# Designing an antibody Fv against a bacterial YdhG-like domain-containing protein

Target sequence: MRSILQGHARDLVVVHDTPDNYYLDTRTAAPNGKPLFFGAARAGRAYTSFYLMPVYTNPELLDGISPELKKRMQGKSCFNFKTREPALLDELEALTGRCFEQWKSAGRIG

Starting Fv, numbered sequentially along each chain: VH: QVQLQQSGPELVKPGASVKISCKASGYTSTNYYISWVKQRPGEGPEWIGRIHPSDGEISSTGKFKDKATLTADKSSNTAYIHLSSLTSEDSAVYFCARLAAEMLRLYWGQGTTLTVSS VL: DIQMTQSPASLSASVGEAVTITCRLSENTFLWLAWYQQKQGKSPQLLVYRTSLLEEGVPSRFSGSGSGTQFSLKINSLQPEDFGTYYCQHSTEDYWTFGGGTKLEIK

Here is the predicted structure of the unmutated complex.
Amino acid sequence: MRSILQGHARDLVVVHDTPDNYYLDTRTAAPNGKPLFFGAARAGRAYTSFYLMPVYTNPELLDGISPELKKRMQGKSCFNFKTREPALLDELEALTGRCFEQWKSAGRIG
Amino acid sequence: QVQLQQSGPELVKPGASVKISCKASGYTSTNYYISWVKQRPGEGPEWIGRIHPSDGEISSTGKFKDKATLTADKSSNTAYIHLSSLTSEDSAVYFCARLAAEMLRLYWGQGTTLTVSS
Amino acid sequence: DIQMTQSPASLSASVGEAVTITCRLSENTFLWLAWYQQKQGKSPQLLVYRTSLLEEGVPSRFSGSGSGTQFSLKINSLQPEDFGTYYCQHSTEDYWTFGGGTKLEIK
């Protein structure tokens, strides 16, 4: 899951890069002059979690995702996985790409 | 500007129920969680739970599971907390708060004082 | 679950002094730590989010720092309006936790 985020790291700011936490902010600030949280991959005790903030603010980005990927969501911005599931990770990579492009076109990336 | 306007203070008797409202303005989006927080005098804030107004998704602590019911009306941008079987332990200020998760920032309501007295 | 220990519980200080308030977490978790100021009868007001970022309009005499399990709020050159109660708050993916508070009083 961190590799999905690493594919966008050149255009973002790596805030944390540890074995259990890969965390990206935007270069572009919110209206208050502070960076936005883009996404993170986090290894927890029970789950590996993937956070993707564009889907929190723009839930229409989730249109067309598989029911199987949607079942992995907890809350509005987090995907939890107990085991590696390559097909869902491929889908998550495509979703992350759409999320990045939506924020880029909205001027949120930098 | 985001504002959360809560209903006014409540004075009720033990055993009664009460419903506190939280109306959002300045933003009309239902895409943000609304949380509820209890604060007794001299104590720190205590998180009750959250609701997502778009679909009614709820998460709450086990402590409040049988005490508090969270609802929302997305047509009026209003969230509600219903408190039942009231005792003096329920006397507190109740706050609603909205999370802008992409900024990790909260917007707080002004609080609603609940007094449970015989 | 994550336990938060905020210290001190109360603190007396004079205008012009510097103070530090600490918050310790029982585990090293995903970092969404915030600091709030609360005046009597008012809602909490955000001072610092994401450990060290100042909220808009917050004076630069406030600063947040920390990593892992230990975090601090420092107030340099206290002003009369700084007296009140301070709380740390931590968010996880599922829930919020608040520190027990620090009452800051004029000496």

Every structure and outcome here is a computer prediction, and none has been measured.

## The VL edge

Problem: What does VL E55->S do in CDR-L2?

Solution: Predicted affinity holds steady, so the parent, the best design so far, stays. The glutamate only grazes target N32 and serine finds no lasting partner, suggesting this side chain contributes little.

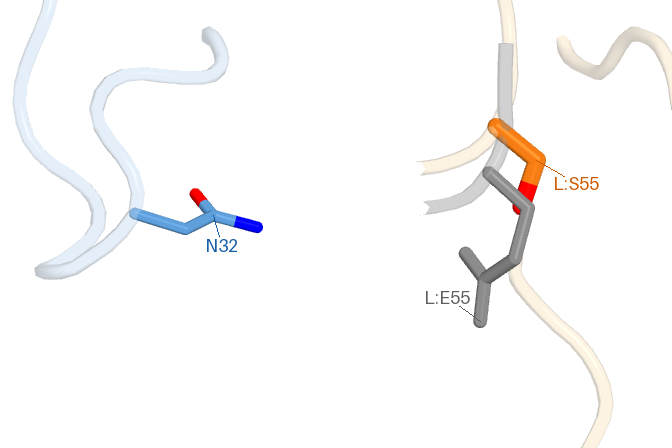
VL E55->S near target N32, with the old side chain gray, the new one orange and the target blue. Only one of the repeated predictions is pictured each time, with dashes for its possible hydrogen bonds; the description keeps to bonds found in a majority of the models.

Problem: How does VL F30->Q fare in CDR-L1?

Solution: Predicted binding is about the same, and the swap is dropped. Glutamine gives up the ring's contact with target N21, while VH E102 gains one with target W103.

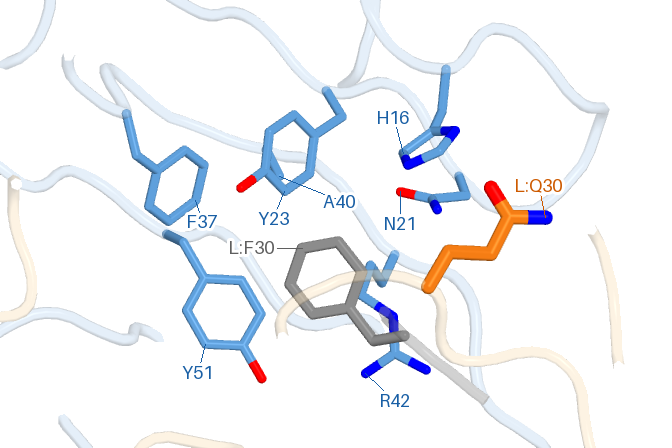
VL F30->Q with target N21, Y23 and R42.

## Around the target's Y56 helix

Problem: What follows from VH N31->Y/H52->W, in CDR-H1 and CDR-H2?

Solution: Predicted affinity rises, and this variant becomes the parent. Tyrosine keeps asparagine's contact with target P59, while tryptophan spans target Y56 and K76, where histidine reached only K76. Broader rings plausibly bury more surface, though neither swap is tested alone.

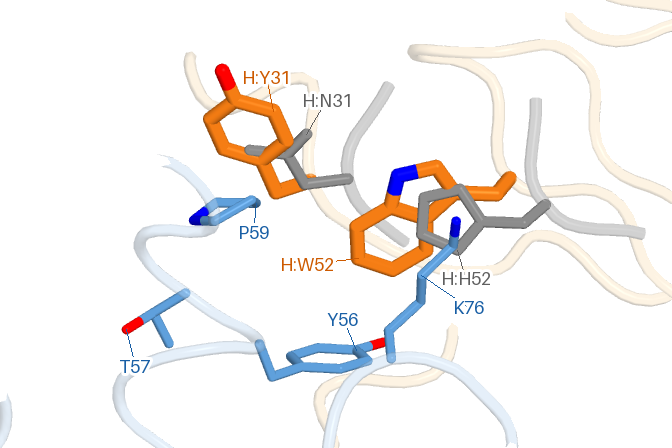
VH N31->Y/H52->W with target Y56, P59 and K76.

Problem: What about VH Y32->E/VL L31->R, in each chain's first CDR?

Solution: The pair is computed to be unfavorable and is discarded. VH position 32 only brushes target Y56 either way. Arginine keeps leucine's contact with target Y51 and adds a hydrogen bond, so the contacts do not explain the decline.

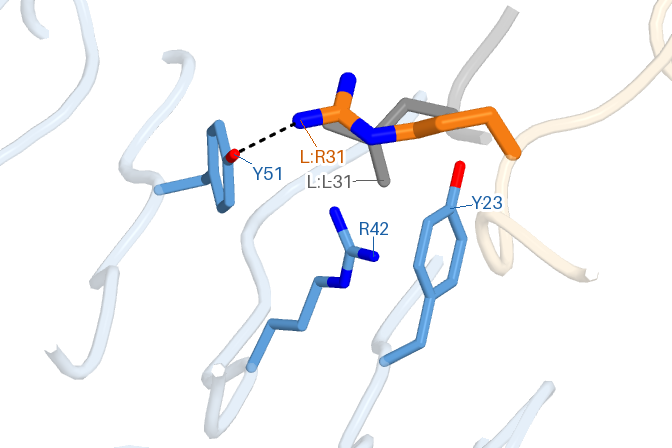
VL L31->R with target Y23, R42 and Y51.

Problem: How does VH Y31->L/VL L54->R compare?

Solution: Predicted binding is weaker, so the parent stays. Leucine still meets target P59, and VL position 54 still skims target K34, but VH Y33 loses its backbone hydrogen bond to target Y56. An aromatic ring may suit proline better, although either swap could be responsible.

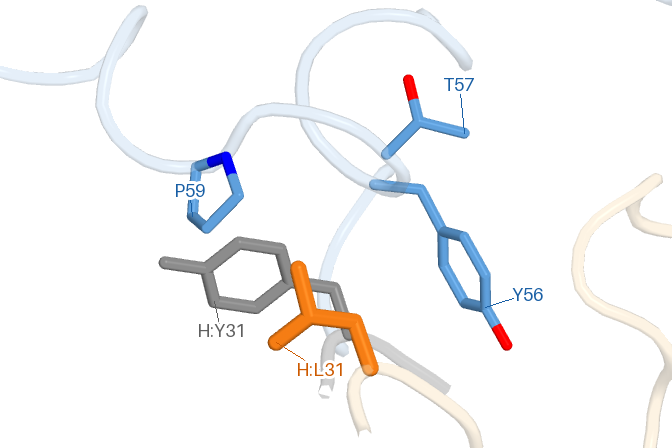
VH Y31->L with target Y56, T57 and P59.

Problem: What does VH Y33->D do in CDR-H1?

Solution: Predicted affinity falls, and the swap is rejected. Tyrosine lies against target Y56 and K76, with a backbone hydrogen bond to Y56. Aspartate hydrogen-bonds to Y56 but loses the packing, probably being too short to cover the site.

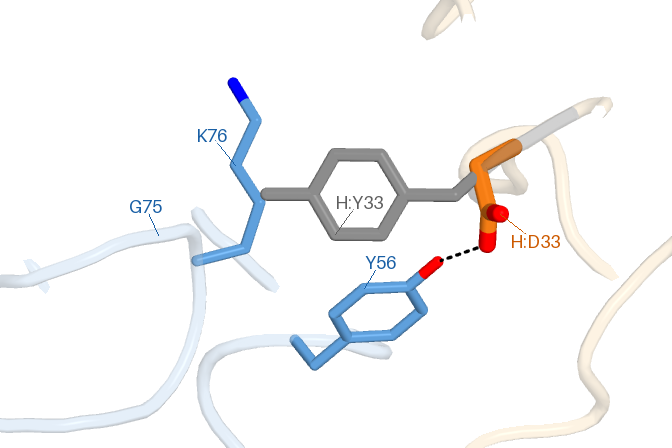
VH Y33->D with target Y56, G75 and K76.

## CDR-H3 and its neighbors

Problem: What happens with VH L99->G in CDR-H3?

Solution: Predicted binding is far weaker, and leucine stays. Its backbone hydrogen-bonds to target Y56, whereas the glycine variant cannot be placed reliably on the target. Glycine could make the same bond, so leucine's side chain may hold the loop in shape.

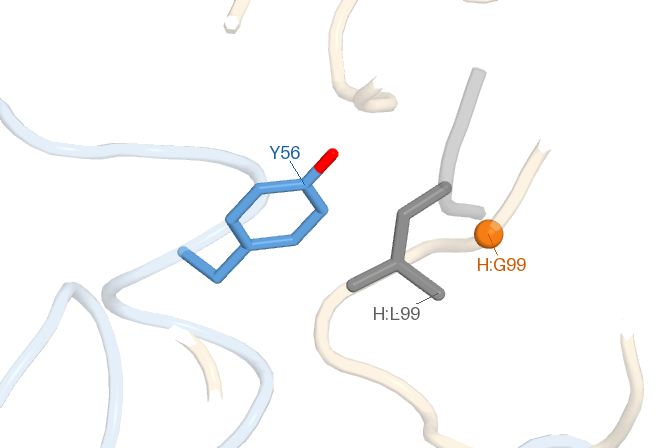
VH L99->G beside target Y56.

Problem: How does VH E102->D/VL T29->L fare?

Solution: It is computed to be unfavorable, leaving the parent in place. Glutamate pairs backbone to backbone with target F37 and rests against target T57 and W103. Aspartate, one carbon shorter, only grazes target F37 and M53, suggesting that reach matters. VL position 29 stays marginal near target R42.

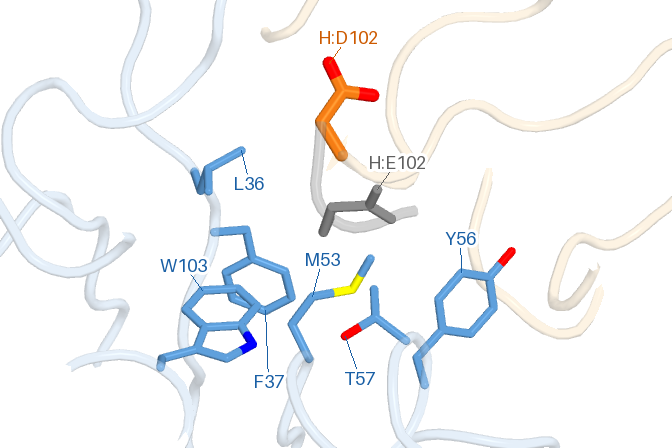
VH E102->D with target F37, M53, T57 and W103.

Problem: What comes of VH Y33->T/VL T29->G?

Solution: Predicted affinity falls, and neither swap is kept. Threonine scarcely reaches target Y56 and loses tyrosine's contact with target K76, again suggesting too short a side chain. Glycine also gives up a faint contact with target R42.

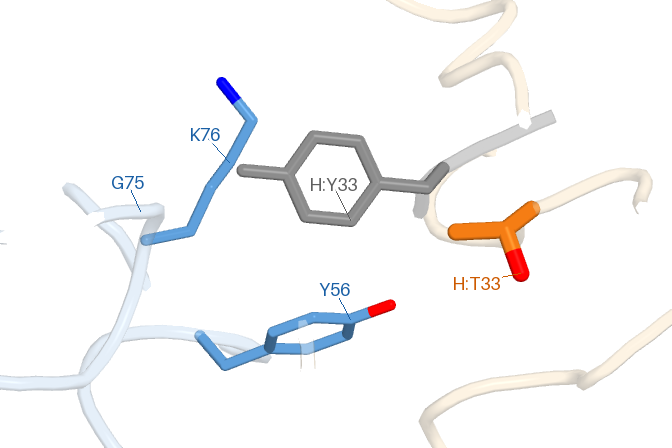
VH Y33->T with target Y56, G75 and K76.

Problem: And VH Y33->M/L99->I?

Solution: Predicted affinity falls sharply, so the parent stands. Both original residues engage target Y56, and the variant has no dependable modelled arrangement. Isoleucine's branching near the backbone might distort CDR-H3, but the swaps cannot be separated.

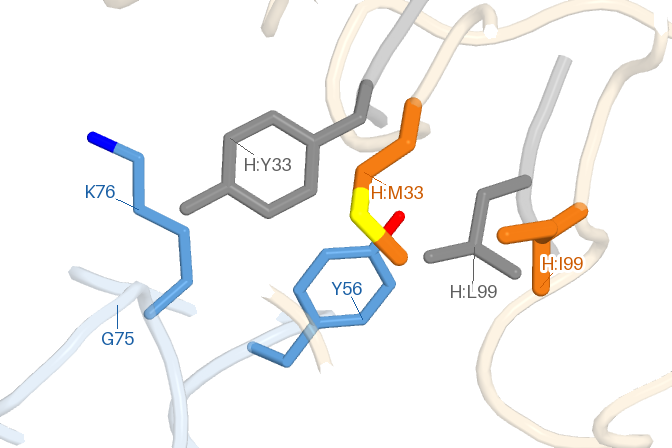
VH Y33->M/L99->I with target Y56, G75 and K76.

Problem: What does VH Y33->E, joined by the framework swap VL Y49->E, do?

Solution: Predicted binding is essentially unchanged, and the parent stays. VH E33 hydrogen-bonds to target Y56 without tyrosine's packing. VL position 49 trades a hydrogen bond to target N32 for a salt bridge with target K34, and VH L104 gains target L36 and M53. Gains may offset losses.

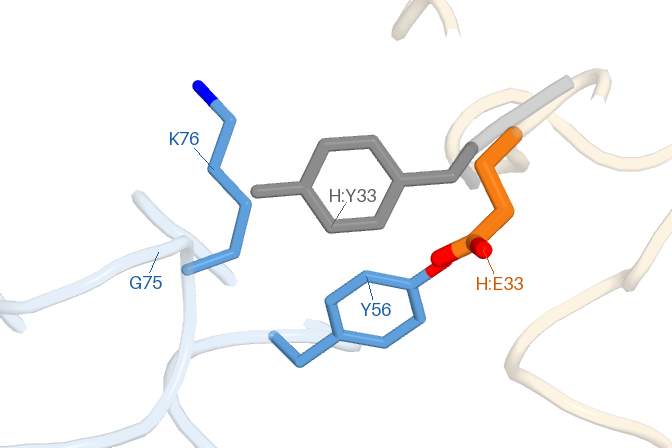
VH Y33->E with target Y56, G75 and K76.

## The VL loops and framework

Problem: What does VL E27->D change in CDR-L1?

Solution: Predicted affinity stays level, and the swap is left behind. Glutamate has no lasting partner, while aspartate touches target R45 and hydrogen-bonds to its backbone. Such peripheral polar contacts may merely replace bonds to water.

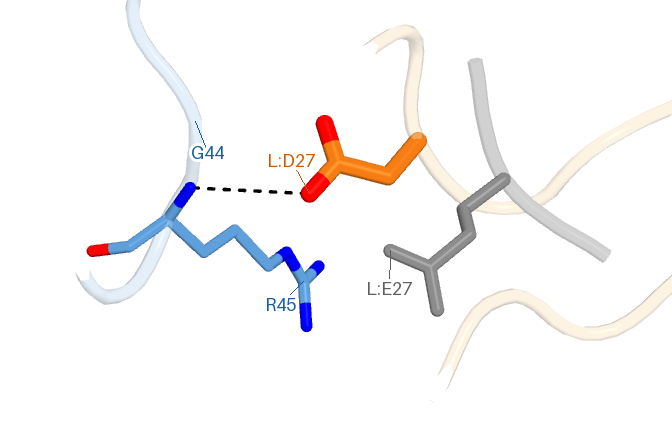
VL E27->D with target G44 and R45.

Problem: How does VH E102->D/VL E93->Q fare, in each chain's third CDR?

Solution: Predicted binding is weaker, so both glutamates stay. Aspartate again loses the backbone pairing with target F37. VL E93 lies along the target's G75 to S77 loop, hydrogen-bonding to the K76 and S77 backbone. Neutral glutamine loses those bonds, though it still bonds to S77 and now meets target Y51 and C78. Either loss could matter.

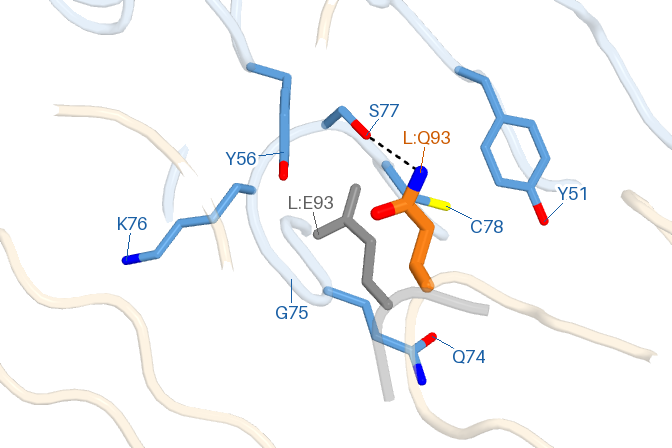
VL E93->Q with target Y51, K76, S77 and C78.

Problem: What follows from VL T29->I/L53->F, in CDR-L1 and CDR-L2?

Solution: The pair is computed to be favorable and becomes the parent. Isoleucine loses threonine's faint contact with target R42. Phenylalanine settles against target K34 and P35, which leucine did not engage. A ring suits proline and lysine's hydrocarbon stem, but its share of the gain is not isolated.

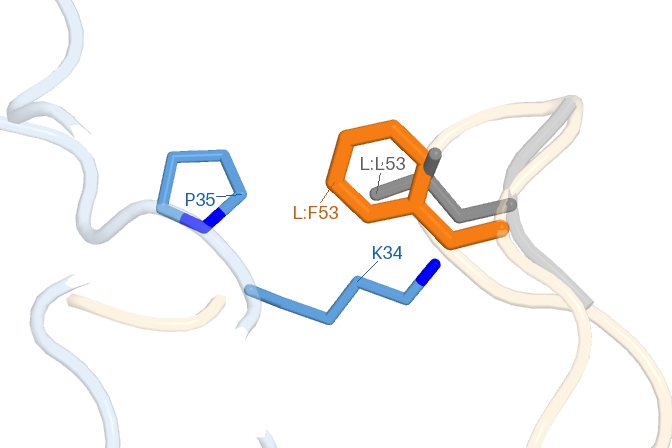
VL L53->F with target K34 and P35.

Problem: What does VL Y49->E do alone, on this parent?

Solution: Predicted affinity falls steeply, and tyrosine stays. Glutamate again exchanges the target N32 hydrogen bond for a target K34 salt bridge, while VH E102 loses target T57 and W103. The swap was tolerated alongside VH Y33->E on the earlier parent, so its cost seems to depend on its surroundings.

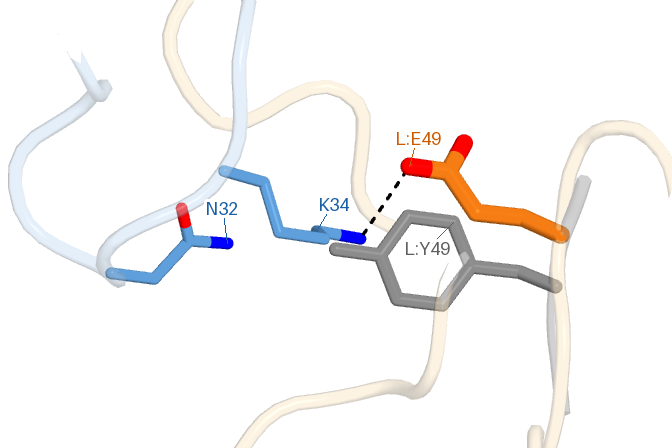
VL Y49->E with target N32 and K34.

Problem: How does VL W96->M fare in CDR-L3?

Solution: Predicted binding is stronger, making this the parent. Neither residue steadily touches the target, so contacts offer no explanation. Flexible methionine might let neighboring loops settle better.

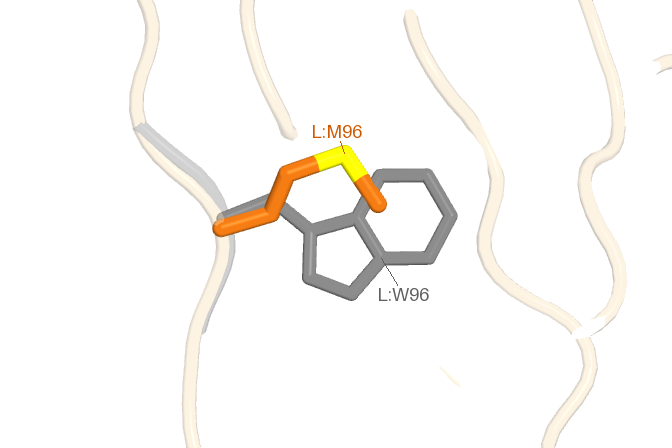
VL W96->M, with no target residue close enough to draw.

## Around the target's K76 loop

Problem: What does VH Y33->W/L104->I do?

Solution: The pair is computed to be neutral and is not kept. Tryptophan preserves tyrosine's contacts with target Y56 and K76 and adds target G75, while isoleucine meets target F37 as leucine did. Similar chemistry seems to do a similar job.

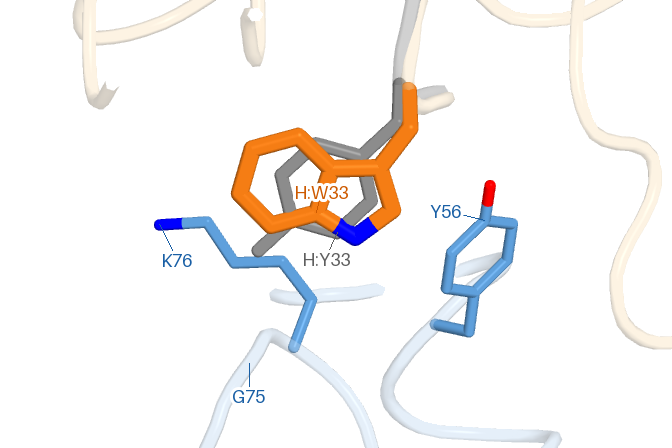
VH Y33->W with target Y56, G75 and K76.

Problem: What about VH Y31->R/VL E93->L?

Solution: Predicted binding is much weaker, and the parent stays. Arginine keeps target P59, adding a hydrogen bond to the target T57 backbone and a salt bridge with target E60. Leucine meets target M53, but its nonpolar side chain cannot replace glutamate's hydrogen bonds to target K76 and S77. That loss is a plausible cause, though not isolated.

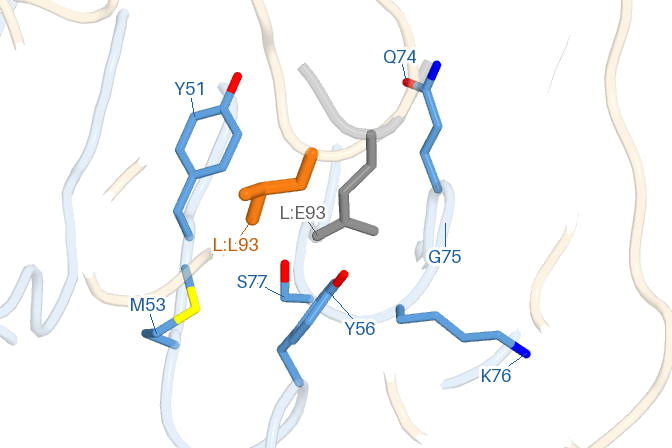
VL E93->L with target M53, K76 and S77.

## What the target wants

The best design carries VH N31->Y/H52->W and VL T29->I/L53->F/W96->M. Its predicted binding is far stronger than the start's, and its interface is modelled with confidence.

Final Fv: VH: QVQLQQSGPELVKPGASVKISCKASGYTSTYYYISWVKQRPGEGPEWIGRIWPSDGEISSTGKFKDKATLTADKSSNTAYIHLSSLTSEDSAVYFCARLAAEMLRLYWGQGTTLTVSS VL: DIQMTQSPASLSASVGEAVTITCRLSENIFLWLAWYQQKQGKSPQLLVYRTSFLEEGVPSRFSGSGSGTQFSLKINSLQPEDFGTYYCQHSTEDYMTFGGGTKLEIK

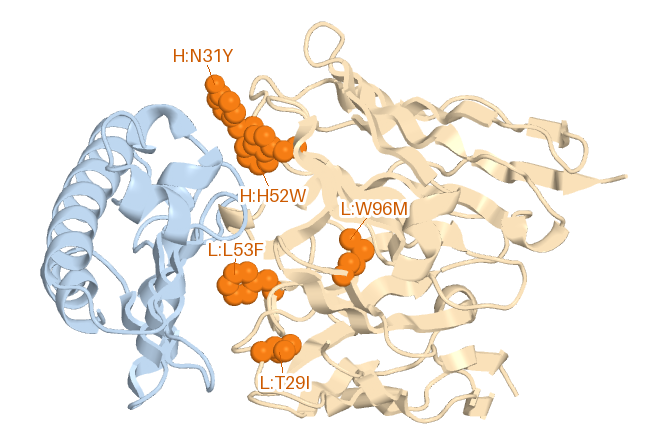
The final complex, with the target pale blue, the binder pale orange and the changed side chains as orange spheres.

The predictions favor aromatic rings at VH 31 against target P59, at VH 33 and 52 against target Y56 and K76, and at VL 53 against target K34 and P35, although most of this evidence comes from paired swaps. In CDR-H3 they favor VH L99 beside target Y56, and VH E102 with a branched hydrophobic residue at VH 104 beside target F37.

Polar groups complete the modelled interface. VL E93 hydrogen-bonds to the target's K76 loop, VH D55 and E57 form salt bridges with K76, and VL R50 pairs with target D25, though only E93 was varied. Away from the target, methionine is favored over tryptophan at VL 96.

The predictions argue against short side chains at VH 33, replacing VH L99, shortening VH E102, removing the charge of VL E93, and glutamate alone at VL 49. An added salt bridge or hydrogen bond is not enough by itself to raise predicted affinity.